Designing a nanobody against a flavin reductase family protein

The target is a flavin reductase family protein from Actinomycetes: MTVVRPIIDPALLRSVAGRFPTGVTVITTTTSTGPAGFTCQSFTSLSLDPPLIAFNVSRSSDTWPLVREAGTFCVNVLAADQQDTASAFARRHTDRFAGIPYSCLLGNGSPRLSGATAWLEATVDGTYAGGDHLIVIGRVTAAIAGEREEALLFHRGAYGSTGSEAEGLRRAG

The starting nanobody, numbered sequentially like the target, is: EVQLVESGGGLVQAGESLRLSCAASGSNLRINFMGWYRQPPGKQREGVAAIIRVGITMYAESVKGRFAISKANAKNTVYLQMNSLRPEDTAVYYCKVVSRNGAYWGQGTQVTVSS

Predicted structure:
């Protein structure tokens, strides 16, 4: 029997790719048994016209099938002080919504988690294979800025946050 | 592209009932959310009731027990049964539909409840 050796070790890939900092989101939806959601750091904007976003979800996700069935979801862009929310929606087999305020009537029926820096409401537009993940394309139906300006970050396996709104960013062009 | 036709508004006395309907049409229509919103005179638009594709209904607290939302999937039509109407229910009522391709609003129907 020939042993097949991986060219890229999964732990190495995770470590190196984690040097790219990301924001942190929670993807929420409403199911027949109540609200559902999961923490997602792979959110990205994709297209302005049509208005598209994307995220990657593990094929083993217990929550993605619920989002697919609902057809609608909300991307909750977490604020700097929402690390505990990020952790709650990353844990399995718990009541992820316990103690987390949200509302559903605004928009498409998906929970908008209170205190987020932004909300993007979307419908599932399509999915594509990506190895042990799916690439999910969402079509944005509403985009709302929250009052919290500072965002939660994920970098090198740890949570961080943006600095003051005066730090570092310049308009392109 | 989705087109919405709202009907059923009018003038009624307090305690009476009205039934609003909103029919959605368009090619390749897949509706994930249908809802009713209202804008009372001089106030901001507020959510009233909604139904999502998996069949869950949602209601504003002020209308629970008096209003009932339902849909006829074969007709892509959502209904709002409004019972025990009060003067504070006076508003322009708007249908909202979220399909795969976007969110769409009806042009609104007036409901006036006199005391």
């Amino acid at each position: 029997m020939t042993v097949v050796r991986p060219i890229i070790d999964p732990a190495l890939l995770r470590s190196v790719a984690g040097r790219f900092p990301t924001g942190v989101t929670v993807i929420t939806t409403t199911t027949s048994t109540g609200p559902a959601g999961f923490t997602c750091q792979s959110f990205t904007s994709l297209s302005l016209d049509p208005p598209l976003i994307a995220f990657n979800v593990s094929r083993s996700s217990d929550t993605w099938p619920l989002v697919r069935e609902a057809g609608t979801f909300c991307v909750n862009v977490l604020a700097a002080d929402q690390q505990d929310t990020a952790s709650a929606f990353a844990r399995r087999h718990t009541d992820r919504f316990a103690g987390i305020p949200y509302s559903c009537l605004l928009g498409n029926g998906s929970p908008r988690l209170s205190g987020a820096t932004a909300w993007l409401e979307a419908t599932v537009d399509g999915t594509y294979a990506g190895g042990d993940h799916l690439i999910v394309i969402g079509r944005v139906t509403a985009a709302i800025a929250g009052e919290r300006e500072e965002a939660l970050l994920f970098h090198r396996g740890a949570y961080g946050s943006t600095g003051s709104e005066a730090e570092g960013l310049r308009r392109a062009g | 592209e989705v087109q919405l036709v709202e009907s059923g508004g009018g003038l009624v006395q307090a305690g009476e009932s009205l039934r609003l309907s909103c029919a959605a049409s368009g090619s390749n229509l897949r509706i994930n959310f249908m809802g009713w919103y209202r804008q009372p005179p001089g106030k901001q638009r507020e959510g009233v009731a909604a139904i999502i594709r998996v069949g869950i209904t949602m209601y504003a607290e002020s209308v629970k027990g008096r209003f009932a939302i339902s849909k006829a999937n074969a007709k892509n039509t959502v209904y709002l049964q409004m019972n025990s109407l009060r003067p504070e229910d006076t508003a322009v009522y708007y249908c909202k539909v979220v399909s795969r391709n976007g969110a769409y609003w009806g042009q609104g129907t007036q409901v006036t409840v006199s005391s």

All structures here are models, so every effect on binding is a prediction rather than a measurement.

The first mutant carries Ala50→Trp in CDR2, and predicted binding is reduced. Alanine only grazes the target's Leu105, while tryptophan packs against target Cys104, Leu105 and Gly109. However, binder Tyr37 loses its hydrogen bond to the Leu105 backbone, and binder Met58 and Arg100 lose packing. The bulky ring probably crowds out its neighbors. The starting nanobody remains the best design so far.

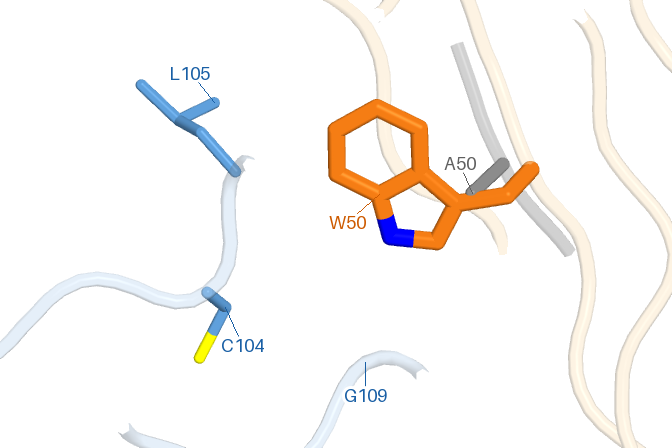
Ala50→Trp beside target Cys104, Leu105 and Gly109, with the old side chain gray, the new one orange and target residues blue. Each close-up shows one of several predicted models, with close polar atoms joined by dashes; the text follows the consensus of the predictions, so the two can differ.

With Met58→Leu, also in CDR2, predicted binding is essentially unchanged. The long, flexible methionine reaches the target's Thr30, Cys104, Leu105 and Gly109. Leucine, still hydrophobic but shorter, keeps Cys104 and Leu105, which seems to suffice. The substitution is not kept.

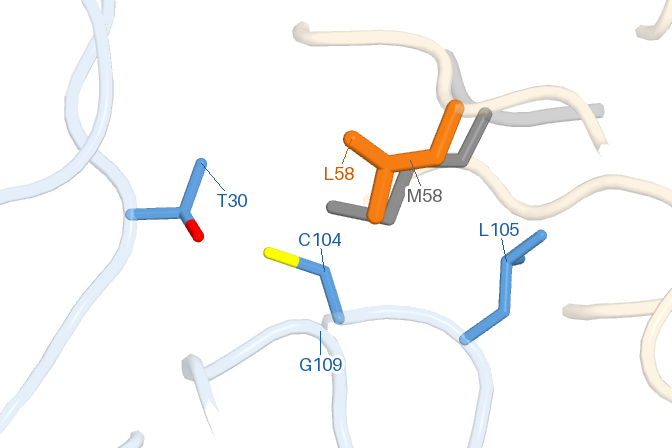
Met58→Leu with target Thr30, Cys104, Leu105 and Gly109.

Ser99→His in CDR3 makes no real difference to predicted binding. Serine hardly meets the target's Thr123, and histidine only brushes Thr123 and Thr141. A side chain so peripheral presumably has little to gain or lose, and serine stays.

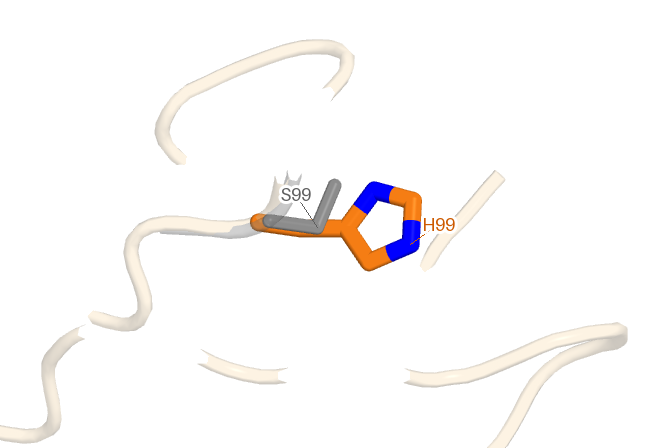
Ser99→His, with no target residue near enough to be drawn.

The mutant Phe33→Asn/Val98→Leu/Arg100→Tyr, spanning CDR1 and CDR3, is less likely to bind, by the model. Phe33 lies against the target's Gly107, Asn108 and Gly109, where glycines leave backbone exposed for a flat ring to cover. Asparagine trades that packing for a hydrogen bond to the Asn108 backbone. Tyr100 keeps the main-chain hydrogen bond to target Thr123 but loses arginine's hydrogen bond and packing with Asp125. Leu98 packs on target Asn108 and Thr141, which valine only skims. The losses plausibly outweigh the gains, though no single substitution can be blamed, and none is kept.

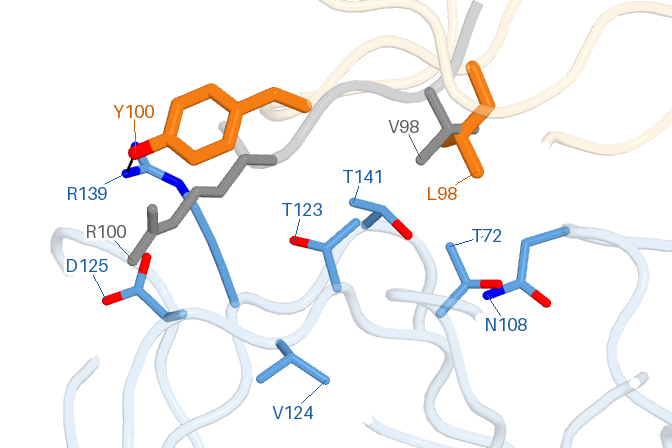
Arg100→Tyr and Val98→Leu near target Asn108, Thr123, Asp125 and Thr141.

Ile56→Tyr/Ser99→His/Gly102→Asn is predicted to diminish binding sharply. Beforehand, Ile56 in CDR2 packs on the target's Ser32, and Gly102 in CDR3 sits lightly against target Thr141. The mutant cannot be placed reliably on the target, so there are no new contacts to read. Since His99 alone was tolerated, suspicion falls on the added bulk at 56 or 102. The mutant is discarded.

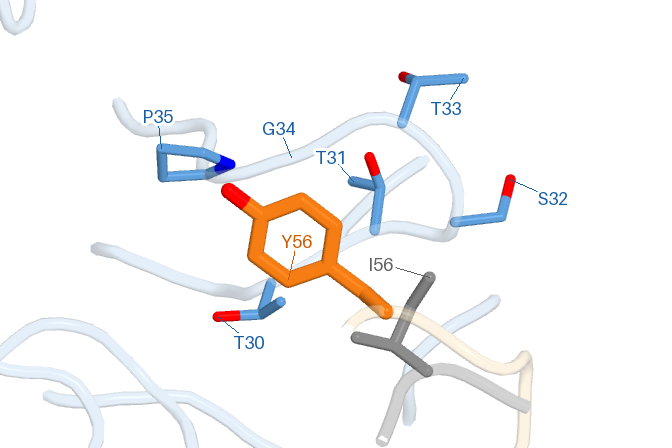
Ile56→Tyr beside the target stretch from Thr30 to Pro35.

For Arg53→Tyr/Val54→Thr/Ser99→Ala, predicted binding stays about level. In CDR2, Arg53 hydrogen-bonds to the backbone of the target's helical Arg68 and Glu69. Tyrosine retains the bond to Glu69 and packs on Glu69 and Ala70. The more polar Thr54 gives up valine's packing on Glu69, while Ala99 remains peripheral. Gains and losses may cancel, and the starting design stands.

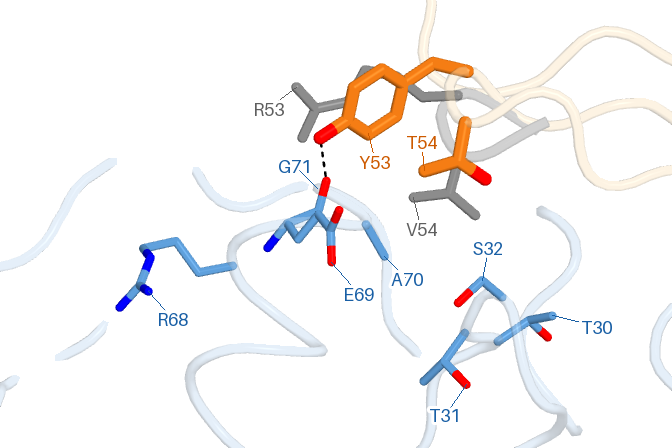
Arg53→Tyr and Val54→Thr near target Ser32, Arg68, Glu69 and Ala70.

By the model, Phe33→Ile/Val54→Ile/Ser99→Thr is far less likely to bind. No dependable complex emerges, so contacts cannot settle the cause. One possibility is that branched isoleucine cannot lie along the target's Gly107 to Gly109 as phenylalanine does, although the larger residue at 54, next to target Glu69, or the threonine at 99 could contribute. Nothing is carried forward.

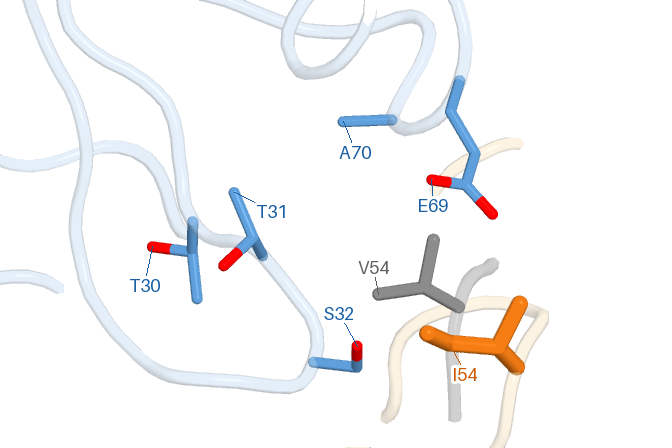
Val54→Ile, overlaid on the earlier design's pose, near target Thr31, Ser32, Glu69 and Ala70.

Ala103→Thr in CDR3 leaves predicted binding unchanged. Threonine turns a faint contact with the target's Thr141 into a hydrogen bond to its backbone. Meanwhile, binder Arg53 loses its bond to target Arg68, and binder Asn32 and Arg100 lose some packing. These losses may offset the new bond, and alanine is retained.

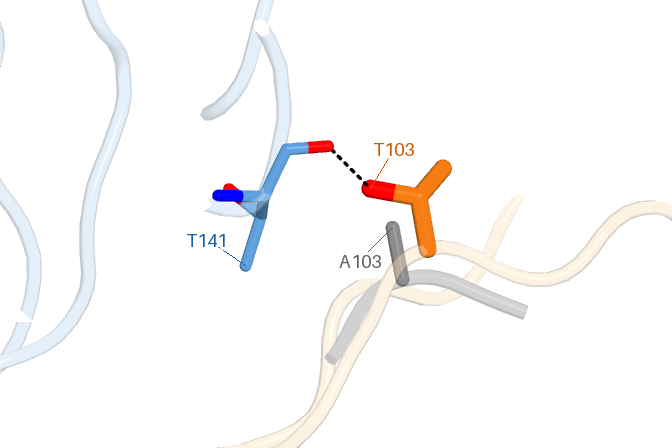
Ala103→Thr beside target Thr141.

With Ile56→Thr in CDR2, predicted binding is improved. Isoleucine rests on the target's Ser32, whereas threonine packs on Thr30 and hydrogen-bonds to the Thr31 backbone. This stretch of the target is polar, and a small branched side chain with a hydroxyl appears to suit it better than pure hydrocarbon. Binder Tyr37 also gains packing on target Leu106, while binder Met58 slips off Leu105. This mutant becomes the best design so far.

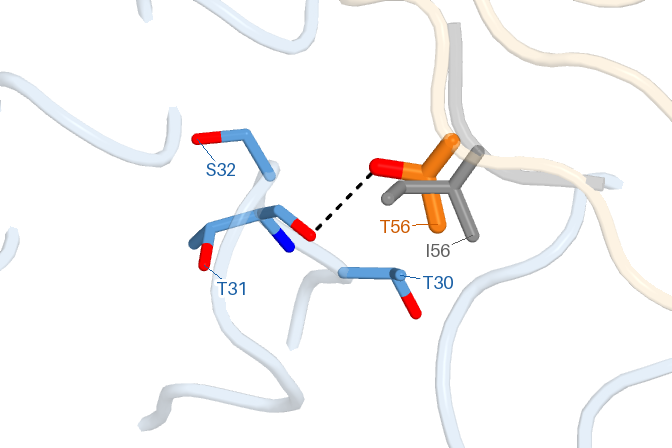
Ile56→Thr with target Thr30, Thr31 and Ser32.

On that background, Gly102→Arg in CDR3 greatly reduces predicted binding. Glycine lies just within reach of the target's Arg139 and Thr141, and the mutant yields no trustworthy pose. Arginine may be too large, may be repelled by Arg139, or may prevent a loop shape that needs glycine. Size or loop shape would also fit the earlier mutant containing Asn102. Glycine stays.

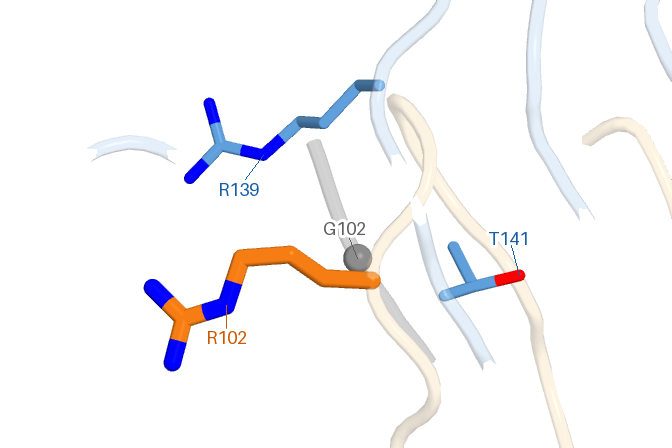
Gly102→Arg, overlaid on the earlier design's pose, beside target Arg139 and Thr141.

Met58→Leu, now made alongside Thr56, is predicted to boost binding. Leucine keeps methionine's packing on the target's Cys104 and Gly109 and gives up Thr30, while binder Val98 gains packing on target Asn108. The same substitution was neutral beside Ile56. Perhaps, with Thr56 covering Thr30, methionine's reach is no longer useful and a less flexible side chain serves better. The best design so far now has Thr56 and Leu58.

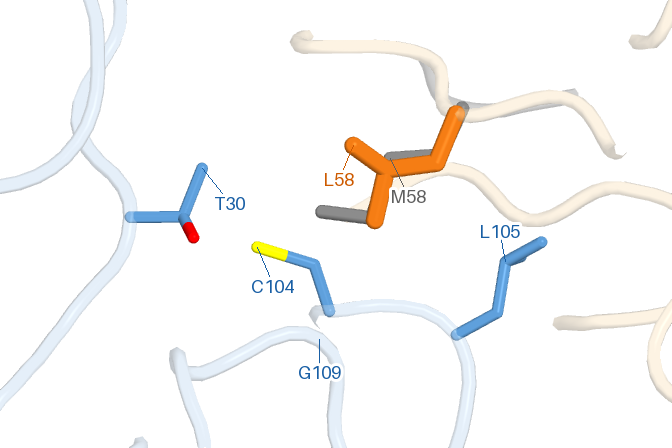
Met58→Leu in the Thr56 background, with target Thr30, Cys104, Leu105 and Gly109.

Predicted binding is about the same after Val98→Ile in CDR3. Both residues pack on the target's Asn108, and the extra carbon finds no new partner. Valine is kept.

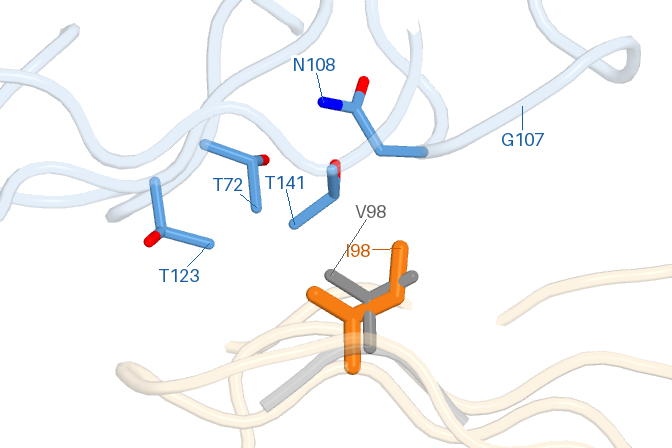
Val98→Ile near target Asn108, Thr123 and Thr141.

The mutant Asn32→Tyr/Ile52→Val/Ser99→Asp, with a substitution in each CDR, is more likely to bind, by the model. Tyr32 preserves asparagine's packing on the target's Gly71 and Thr72 and extends it to Thr123. The shorter Val52 draws back from target Thr30, and Asp99 stays at the margin. Elsewhere, binder Asn101 gains packing on target Arg139, and binder Arg53 loses its bond to Arg68. The broader reach of the aromatic ring is an appealing explanation, but it is not tested alone. All three substitutions enter the best design so far.

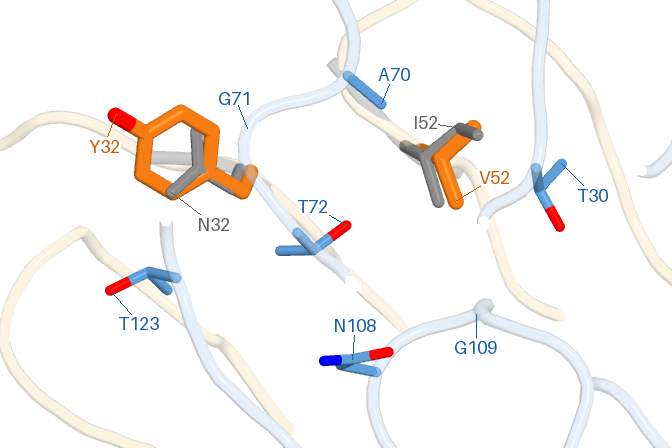
Asn32→Tyr and Ile52→Val near target Thr30, Gly71, Thr72 and Thr123.

Val52→Ile/Leu58→Phe/Asp99→Ser is predicted to diminish binding. Restored Ile52 packs on the target's Thr30 again, and Ser99 is as marginal as aspartate. Phe58 also reaches Thr30 and keeps Cys104 and Gly109, but loses leucine's contact with Leu105, while binder Val54 comes off target Glu69. Enlarging both 52 and 58 may crowd the area around Thr30, though the effects cannot be separated. The mutant is set aside.

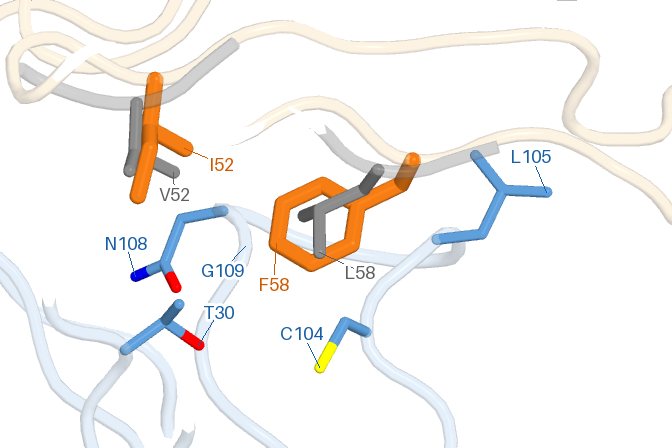
Leu58→Phe and Val52→Ile near target Thr30, Cys104, Leu105 and Gly109.

Asn101→Gly in CDR3 has no appreciable effect on predicted binding. Packing on the target's Arg139 disappears, but the hydrogen bond to it survives because it comes from the binder's main chain. The side chain therefore seems dispensable, although asparagine is retained.

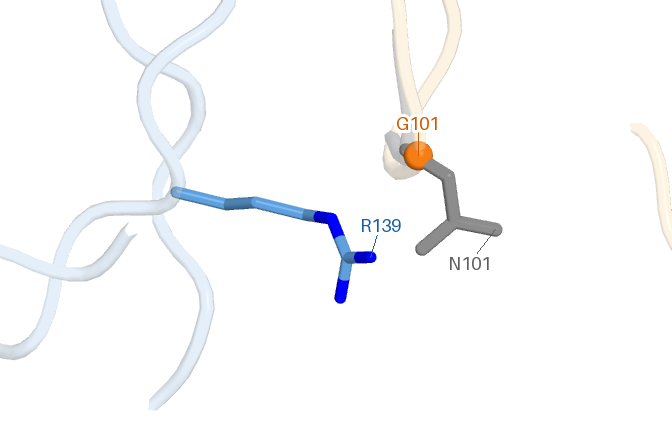
Asn101→Gly beside target Arg139.

With Leu58→Tyr in CDR2, predicted binding holds steady. Tyrosine packs on the target's Thr30, Cys104 and Leu105 and hydrogen-bonds to Thr30, and binder Val52 packs more closely. In exchange, position 58 leaves target Gly109, and binder Tyr37 loses its bond to the Gly107 backbone. An aromatic ring can evidently fit here, but without a net gain, so leucine stays.

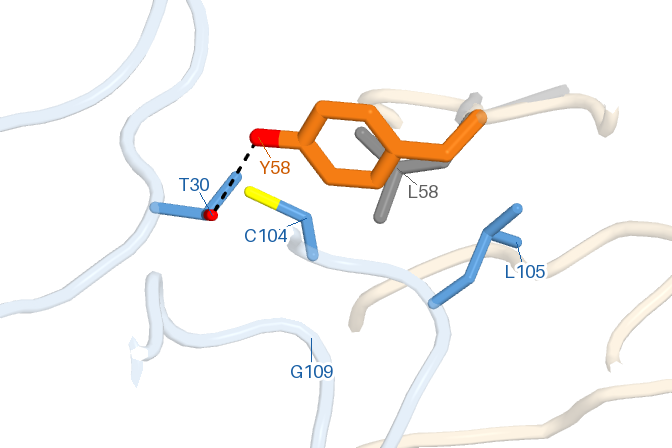
Leu58→Tyr with target Thr30, Cys104, Leu105 and Gly109.

Arg53→Asp in CDR2 leaves the nanobody much less likely to bind, by the model. In the best design so far, arginine only skirts the target's Arg68 to Gly71. Aspartate makes no stable contact, the binder shifts position, and binder Val54 loses packing on target Ser32. Since a mutant with neutral Tyr53 was tolerated, the likely trouble is a short, negative side chain near the target's Glu69, more than the loss of positive charge. Arginine is kept.

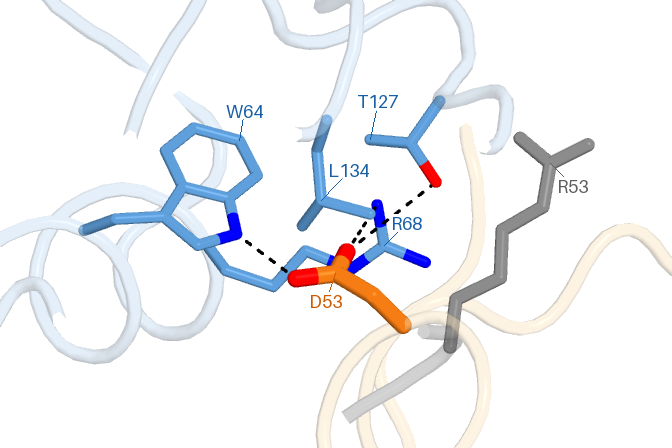
Arg53→Asp, with the earlier binder overlaid on the new pose, near target Trp64, Arg68, Thr127 and Leu134.

The best design overall carries Asn32→Tyr/Ile52→Val/Ile56→Thr/Met58→Leu/Ser99→Asp. Its predicted binding is much improved over the start, and its interface is modeled with confidence.

Its sequence is: EVQLVESGGGLVQAGESLRLSCAASGSNLRIYFMGWYRQPPGKQREGVAAIVRVGTTLYAESVKGRFAISKANAKNTVYLQMNSLRPEDTAVYYCKVVDRNGAYWGQGTQVTVSS

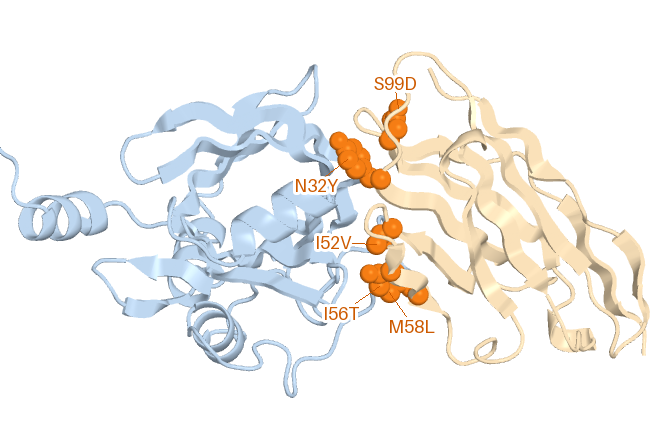
The final complex, with the target pale blue, the binder pale orange and side chains that differ from the start as orange spheres.

The predictions favor a binder that covers the target's loop from Cys104 to Gly109 with hydrophobic side chains and hydrogen-bonds to its backbone. Binder Phe33, Leu58 and Val98 supply packing, while Tyr37 and Lys96, neither of which was varied, supply the bonds. Leucine is favored at 58 when paired with the small, polar Thr56, which engages target Thr30 and Thr31. Nearby, binder Val54 packs on target Thr31, Ser32 and Glu69.

The other side of the site appears to suit an aromatic residue at binder position 32, spanning target Gly71, Thr72 and Thr123, and arginine at 100, which forms a salt bridge with target Asp125 in the final model. The main chain at binder positions 100 and 101 bonds to target Thr123 and Arg139, while the side chains at 99 and 101 seem to matter little.

The predictions favor keeping position 50 small and 102 as glycine, and avoiding aspartate at 53. Replacing Phe33 or Arg100 also looks risky, though that evidence comes only from combined substitutions. Added contacts brought no predicted benefit in several mutants where established ones were lost.